User: How does this nanobody sit on its target, an HPr domain-containing protein from Clostridia?

Target: MIIKNVMLHSAEDLRQFMYQAMQSSEDIGVHTADGKIADAKSILGLMALDYTKPVKVVTEDSTFIKHISQWIVNDPE

Starting nanobody: QLQLVESGGGLVQAGGSMRLSCAASRNLLLYWVGWHRQAPGKQRELVAKIYVDETVYADSVKGRFTISRDNTKNTVYLQMNSLKVEDTAVYYCAAESATSGPDYWGQGTQVTVSS

The predicted pose of the binder on its target:
Amino acid sequence: MIIKNVMLHSAEDLRQFMYQAMQSSEDIGVHTADGKIADAKSILGLMALDYTKPVKVVTEDSTFIKHISQWIVNDPE
Amino acid sequence: QLQLVESGGGLVQAGGSMRLSCAASRNLLLYWVGWHRQAPGKQRELVAKIYVDETVYADSVKGRFTISRDNTKNTVYLQMNSLKVEDTAVYYCAAESATSGPDYWGQGTQVTVSS
């Protein structure tokens, strides 16, 4: 299980992120500190999250993680 | 879609310990998973839930119950220590993807704590 903090700065970033998620055959979870979880392959789910802070991305797919590396942020936590 | 199967319930003396297991039919990366319990005549209440490394406990069980997960088995565990008669209930495994409450439920397992 791979966990990464991800910062998406724009609607375009979100569209590209979701496109990469749609290429994966694995489940990809995105969650925020308030406890909301979205399926990265669901536009309605993703649009409900707060992107003013980094979100946590959780998956078993290491190839997907490489494809989103431009948005990965290095927080102490 | 997502099936949840509880095991591990039964009869235990007060002060004893018991471990419940919840096996899921698929990975749990999209869900908070945990237990709710329902005593006779009472409403079903959250006991504990876990997502990845985050946990939530009811005040009544903090310090006595521990929820954990085995990422390799799609399984969530509830370790119940220092059991009280008041812990007697049917314990249901539940999974939720939203804040409005669980979307999937197991069939439940009876836990009975005798004095």
């Amino acid at each position: 299980m791979i966990i990464k903090n991800v910062m998406l700065h724009s609607a375009e970033d979100l569209r590209q992120f979701m496109y990469q998620a749609m290429q994966s055959s694995e489940d990809i979870g995105v969650h925020t500190a308030d406890g909301k979880i979205a399926d990265a392959k669901s536009i309605l789910g993703l649009m409900a999250l707060d992107y003013t802070k980094p979100v946590k991305v959780v998956t078993e797919d290491s190839t997907f993680i490489k494809h989103i590396s431009q948005w990965i942020v290095n927080d102490p936590e | 879609q997502l099936q949840l199967v509880e095991s591990g319930g039964g009869l235990v003396q007060a002060g004893g310990s018991m471990r419940l297991s919840c096996a899921a039919s698929r990975n749990l990366l999209l869900y908070w998973v945990g237990w709710h319990r329902q005593a006779p005549g009472k409403q079903r209440e959250l006991v504990a839930k876990i997502y990845v490394d985050e946990t939530v406990y009811a005040d009544s069980v903090k310090g006595r119950f521990t929820i954990s997960r085995d990422n390799t088995k799609n399984t969530v565990y509830l370790q119940m220590n220092s059991l009280k008669v008041e812990d007697t209930a049917v314990y249901y495994c539940a999974a939720e993807s939203a804040t409005s409450g669980p979307d999937y439920w197991g069939q439940g397992t009876q836990v009975t704590v005798s004095s």

Advisor: The structures and binding changes described here all come from a computational model, with nothing measured in the lab. Numbering runs sequentially along each chain, without an antibody scheme.

In the binder's CDR1 loop, Arg26 forms a salt bridge and Asn27 a hydrogen bond with target Asp27. Binder Leu29 rests against target Met1 and Thr59, and Leu30 against target Asp27 and Asp39. Binder Trp32 lies on target Ile37 and hydrogen-bonds to the Gly35 backbone. In CDR2, Tyr51 meets target His31 and Ile37, while Val52 meets target Ile3 and Val58. Framework Asn71 touches target Met1.

User: With that as the template, what does W32N/E54R do?

Advisor: It ranks far higher and becomes the template. Binder Asn32 keeps the hydrogen bond to target Gly35 with much less bulk. In CDR2, Glu54 only grazed the target, whereas Arg54 bonds to the backbone of target Ala33. Binder Tyr51 shifts to target Gly35, and target His31 gains a backbone hydrogen bond from binder Leu29 and contact with Val52. The loops may settle better, though neither replacement can be credited alone.

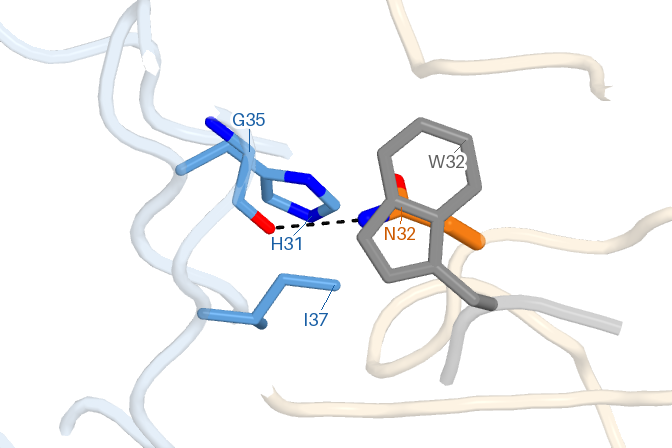
W32N, with the old side chain in gray, the new one in orange, and target His31, Gly35 and Ile37 in blue. Each close-up shows one of several predicted models, with close polar atoms joined by dashes; the text follows the consensus of the predictions, so the two can differ.

User: What about L30H/V52T?

Advisor: This mutant is far less likely to bind, by the model. In the template, Leu30 touches target Asp39, and Val52 nestles among target Ile3, His31, Lys56 and Val58. More polar side chains may suit these places poorly, but the mutant cannot be placed reliably enough to tell.

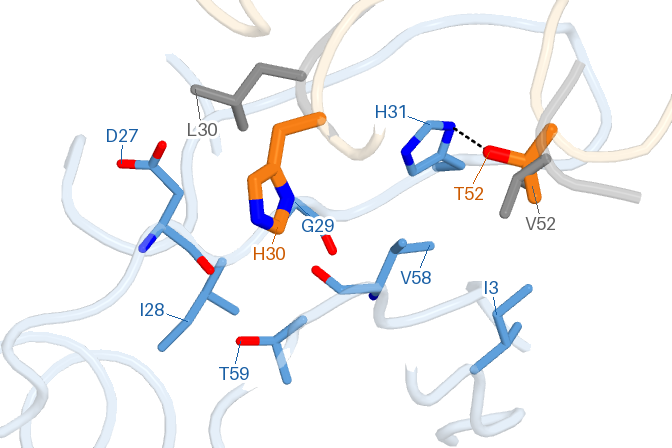
L30H/V52T with target residues including Ile3, Asp27, His31 and Val58.

User: And R26I?

Advisor: It scores below the template. Binder Arg26 pairs with the negative charge of target Asp27, while Ile26 finds no lasting contact. The lost salt bridge is the likely cost.

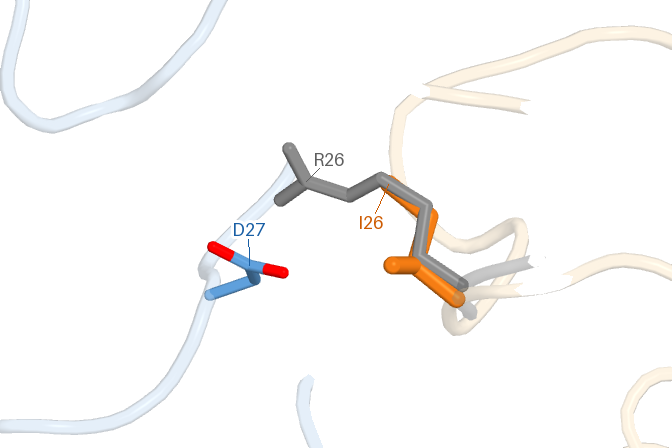
R26I beside target Asp27.

User: How does L29I/R54S fare?

Advisor: It ranks about level, so the template stays. Binder Ile29 gives up target Met1 for Asp27 and Ile28, keeping Val58, Thr59 and the backbone hydrogen bond to His31. Binder Ser54 loses arginine's bond to target Ala33. Both replacements could be neutral, or they could cancel.

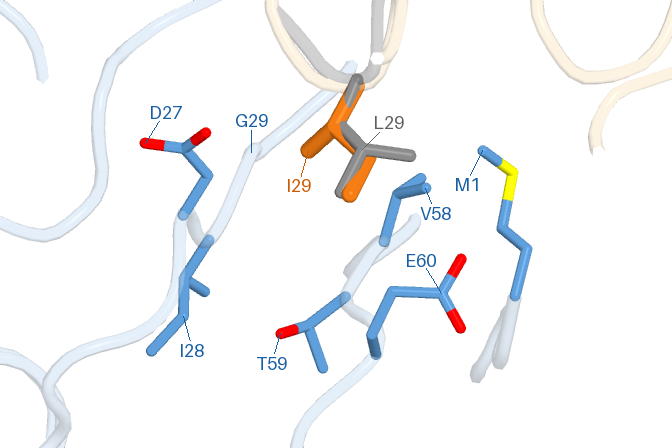
L29I with target residues including Met1, Asp27, Ile28, Val58 and Thr59.

User: What happens with R54M/S97I?

Advisor: It is predicted to weaken binding greatly. Methionine cannot make the side-chain hydrogen bonds available to binder Arg54, the partner of target Ala33. In CDR3, Ser97 bonds to target Ile37 backbone to backbone, which isoleucine could do in principle, though its bulk might interfere. With no dependable structure for the mutant, the cause stays open.

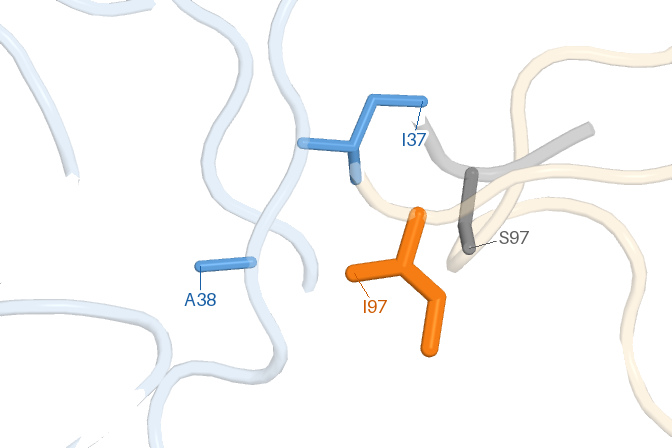
S97I near target Ile37 and Ala38.

User: And V52K?

Advisor: That ranks far lower, and the model finds no convincing way to dock it. Binder Val52 sits against the hydrophobic Ile3 and Val58 of the target's strands. Lysine would bring a long, charged chain there, next to positively charged target Lys56, so both size and charge are plausible problems.

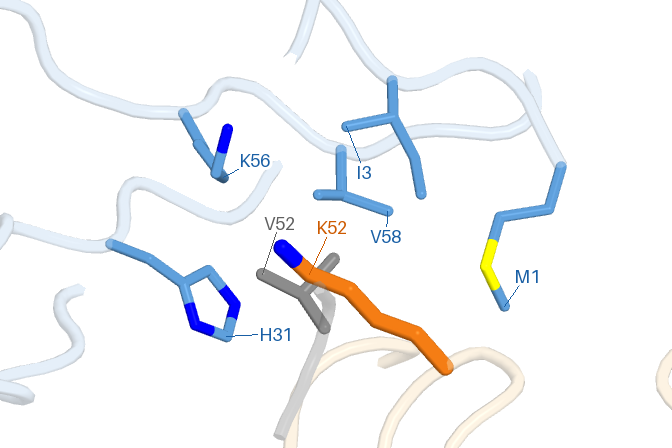
V52K among target Met1, Ile3, His31, Lys56 and Val58.

User: What does R26K/R54N do?

Advisor: It scores far below the template. Binder Lys26 keeps the positive charge but loses the salt bridge to target Asp27, perhaps because it lacks arginine's reach and forked tip. Binder Asn54 loses the bond to target Ala33. A new contact between binder Leu30 and target Asp27 apparently cannot compensate.

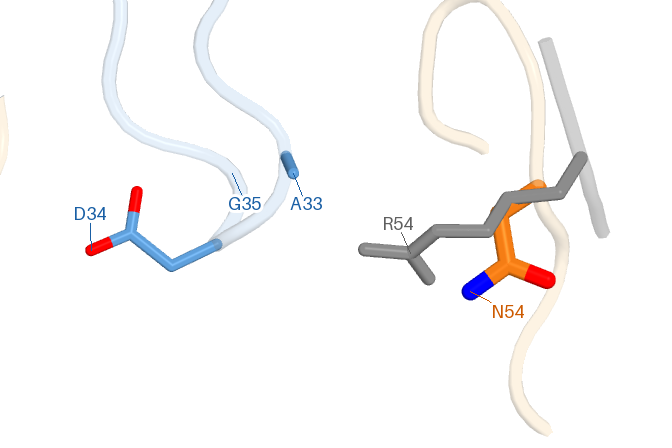
R54N near target Ala33, Asp34 and Gly35.

User: How about L29Y/L30Y?

Advisor: By the model, it is much less likely to bind. Binder Tyr29 keeps leucine's contacts and adds a hydrogen bond to target Glu60. Binder Tyr30 spreads over target Asp27, Ile28, Gly29 and Asp39, bonding to both aspartates and the Ile28 backbone. These added contacts do not explain the drop, and they show that a busier interface need not rank higher.

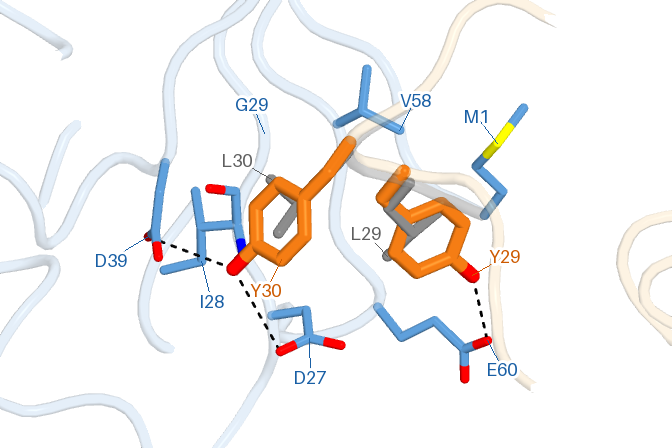
L29Y/L30Y with target residues including Asp27, Ile28, Asp39 and Glu60.

User: And R26K/D53T?

Advisor: It ranks lower. Binder Lys26 again fails to hold target Asp27. In CDR2, Asp53 forms a salt bridge with target Lys56, whereas neutral Thr53 merely touches it, and binder Val52 loses contact with that lysine. Either missing charge pair could contribute.

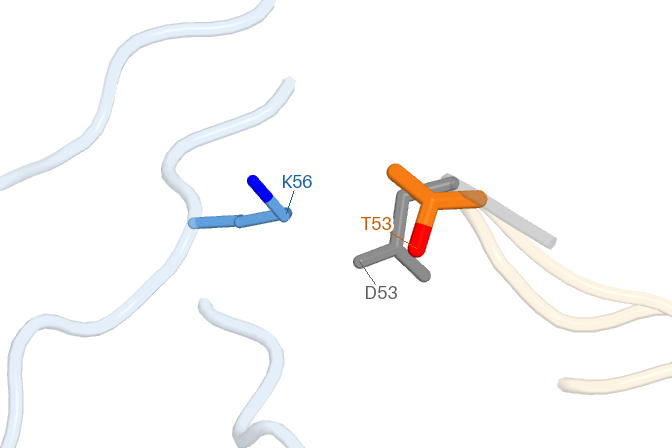
D53T beside target Lys56.

User: What does L29I do alone?

Advisor: It is predicted to strengthen binding, and this mutant becomes the template. Binder Ile29 again trades target Met1 for Asp27 and Ile28 while keeping its other contacts, so branching nearer the backbone seems to fit this spot. Since L29I/R54S only drew level, losing binder Arg54 probably cancelled the gain there.

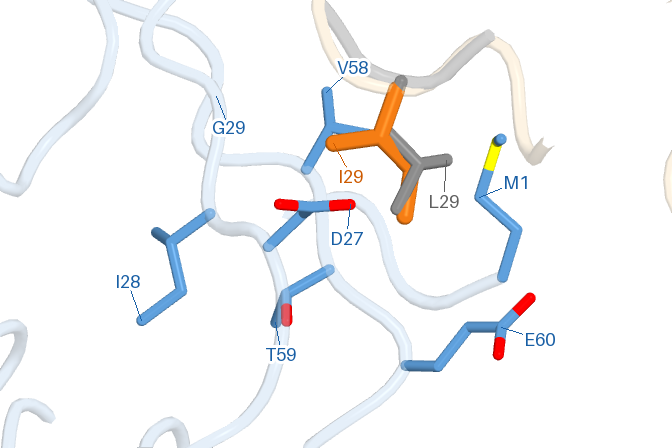
L29I with target residues including Met1, Asp27, Ile28 and Val58.

User: What about V52Y/R54I?

Advisor: The mutant scores far below the new template and has no trustworthy bound arrangement. Tyrosine may be too large for valine's place by target Ile3 and Val58, and isoleucine's side chain cannot hydrogen-bond to target Ala33 as arginine does.

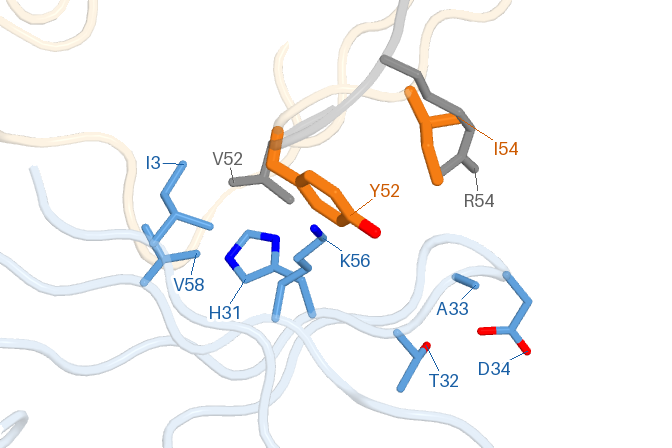
V52Y/R54I with target residues including Ile3, His31, Ala33 and Val58.

User: And L30Y/V52W?

Advisor: Predicted binding is much weaker. Large rings replace binder Leu30, by target Asp39, and binder Val52, among target Ile3, His31, Lys56 and Val58. Crowding is a reasonable guess, but the placement is too uncertain to read new contacts from.

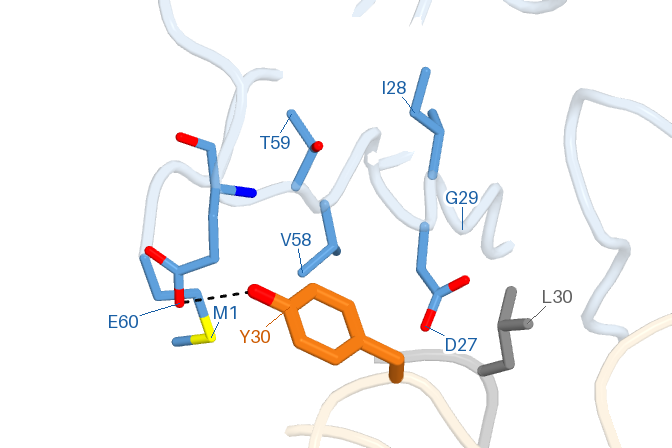
L30Y with target residues including Asp27, Ile28 and Gly29.

User: How does N32W/A98G compare?

Advisor: It ranks far lower. Binder Trp32 contacts target Gly35 and Ile37, as Asn32 does in this template, and CDR3 position 98 has no stable contact either way. The differences lie nearby: binder Tyr51 moves from target Gly35 back to His31 and Ile37, while binder Ile29 loses target Ile28 and its backbone bond to His31. This resembles the starting arrangement, hinting that tryptophan's bulk displaces its neighbours.

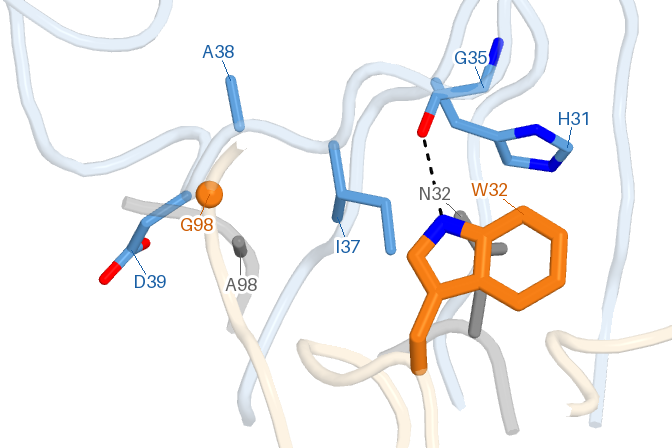
N32W/A98G with target residues including His31, Gly35 and Ile37.

User: What about R26S/V52T?

Advisor: The model makes it far less likely to bind. Binder Ser26 loses the salt bridge to target Asp27. Binder Thr52, although shaped like valine, keeps target Ile3 and Lys56 but leaves Val58, and now hydrogen-bonds to His31. That bond seems not to repay the combined losses.

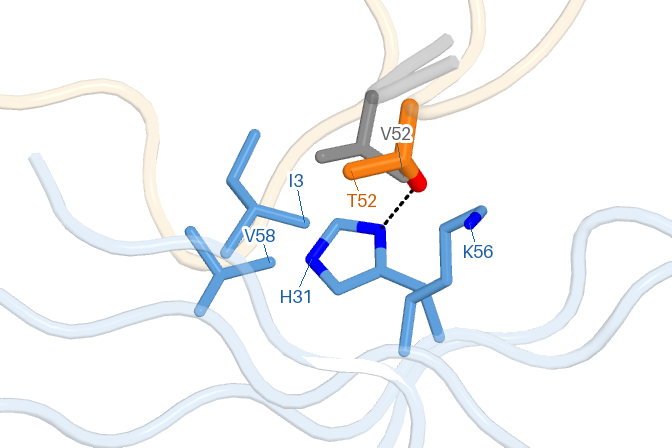
V52T among target Ile3, His31, Lys56 and Val58.

User: And Y31F/A98G?

Advisor: It scores above the template and takes its place. In CDR1, Phe31 only brushes target His31 and Ile37, just as tyrosine did, and binder Gly98, like alanine, makes no persistent contact. The contacts therefore do not explain the gain, and neither replacement is isolated. A98G is at least tolerated here, which adds to the suspicion on tryptophan in N32W/A98G.

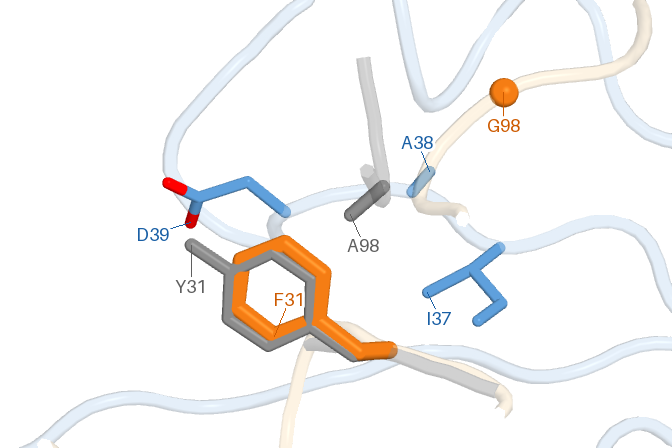
Y31F/A98G near target Ile37, Ala38 and Asp39.

User: What does L30I do?

Advisor: It is predicted to weaken binding sharply. Binder Ile30 touches target Asp39 as leucine does, and binder Gly98 even gains a backbone hydrogen bond with target Ile37. Nothing in these contacts accounts for the loss. Shape may matter, since the same replacement that helps at binder position 29 hurts one residue along.

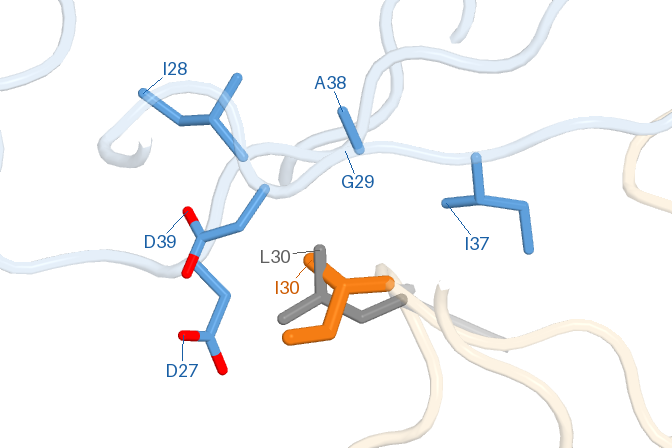
L30I with target residues including Asp27, Ile37 and Asp39.

User: Which design ranks highest overall?

Advisor: The one carrying L29I/Y31F/W32N/E54R/A98G. It scores far above the starting nanobody, and its interface is predicted with confidence.

Final nanobody: QLQLVESGGGLVQAGGSMRLSCAASRNLILFNVGWHRQAPGKQRELVAKIYVDRTVYADSVKGRFTISRDNTKNTVYLQMNSLKVEDTAVYYCAAESGTSGPDYWGQGTQVTVSS

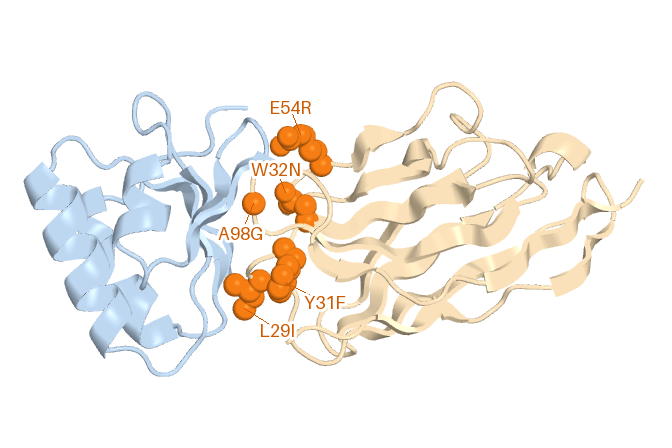
The whole final complex, with the target in pale blue, the binder in pale orange, and side chains that differ from the start as orange spheres.

User: So what does this target want from a binder?

Advisor: The predictions favor compact hydrophobic side chains supported by specific polar contacts. Binder Ile29 lies against target Asp27, Ile28, Val58 and Thr59, binder Leu30 against target Asp39, and binder Val52 among target Ile3, His31, Lys56 and Val58.

Around them, the favored binder offers Arg26 and Asn27 to target Asp27, and acidic Asp53 to target Lys56. Its small, polar Asn32 and long Arg54 hydrogen-bond to the target backbone at Gly35 and Ala33. Binder Phe31 and Gly98 are favored as a pair, for reasons the contacts leave unclear.

The predictions argue against giving up binder Arg26 or Arg54, and against isoleucine at 30 or lysine at 52. Mutants with aromatic rings at 29, 30, 32 or 52, or threonine at 52, also rank far lower, although that evidence comes from combined replacements.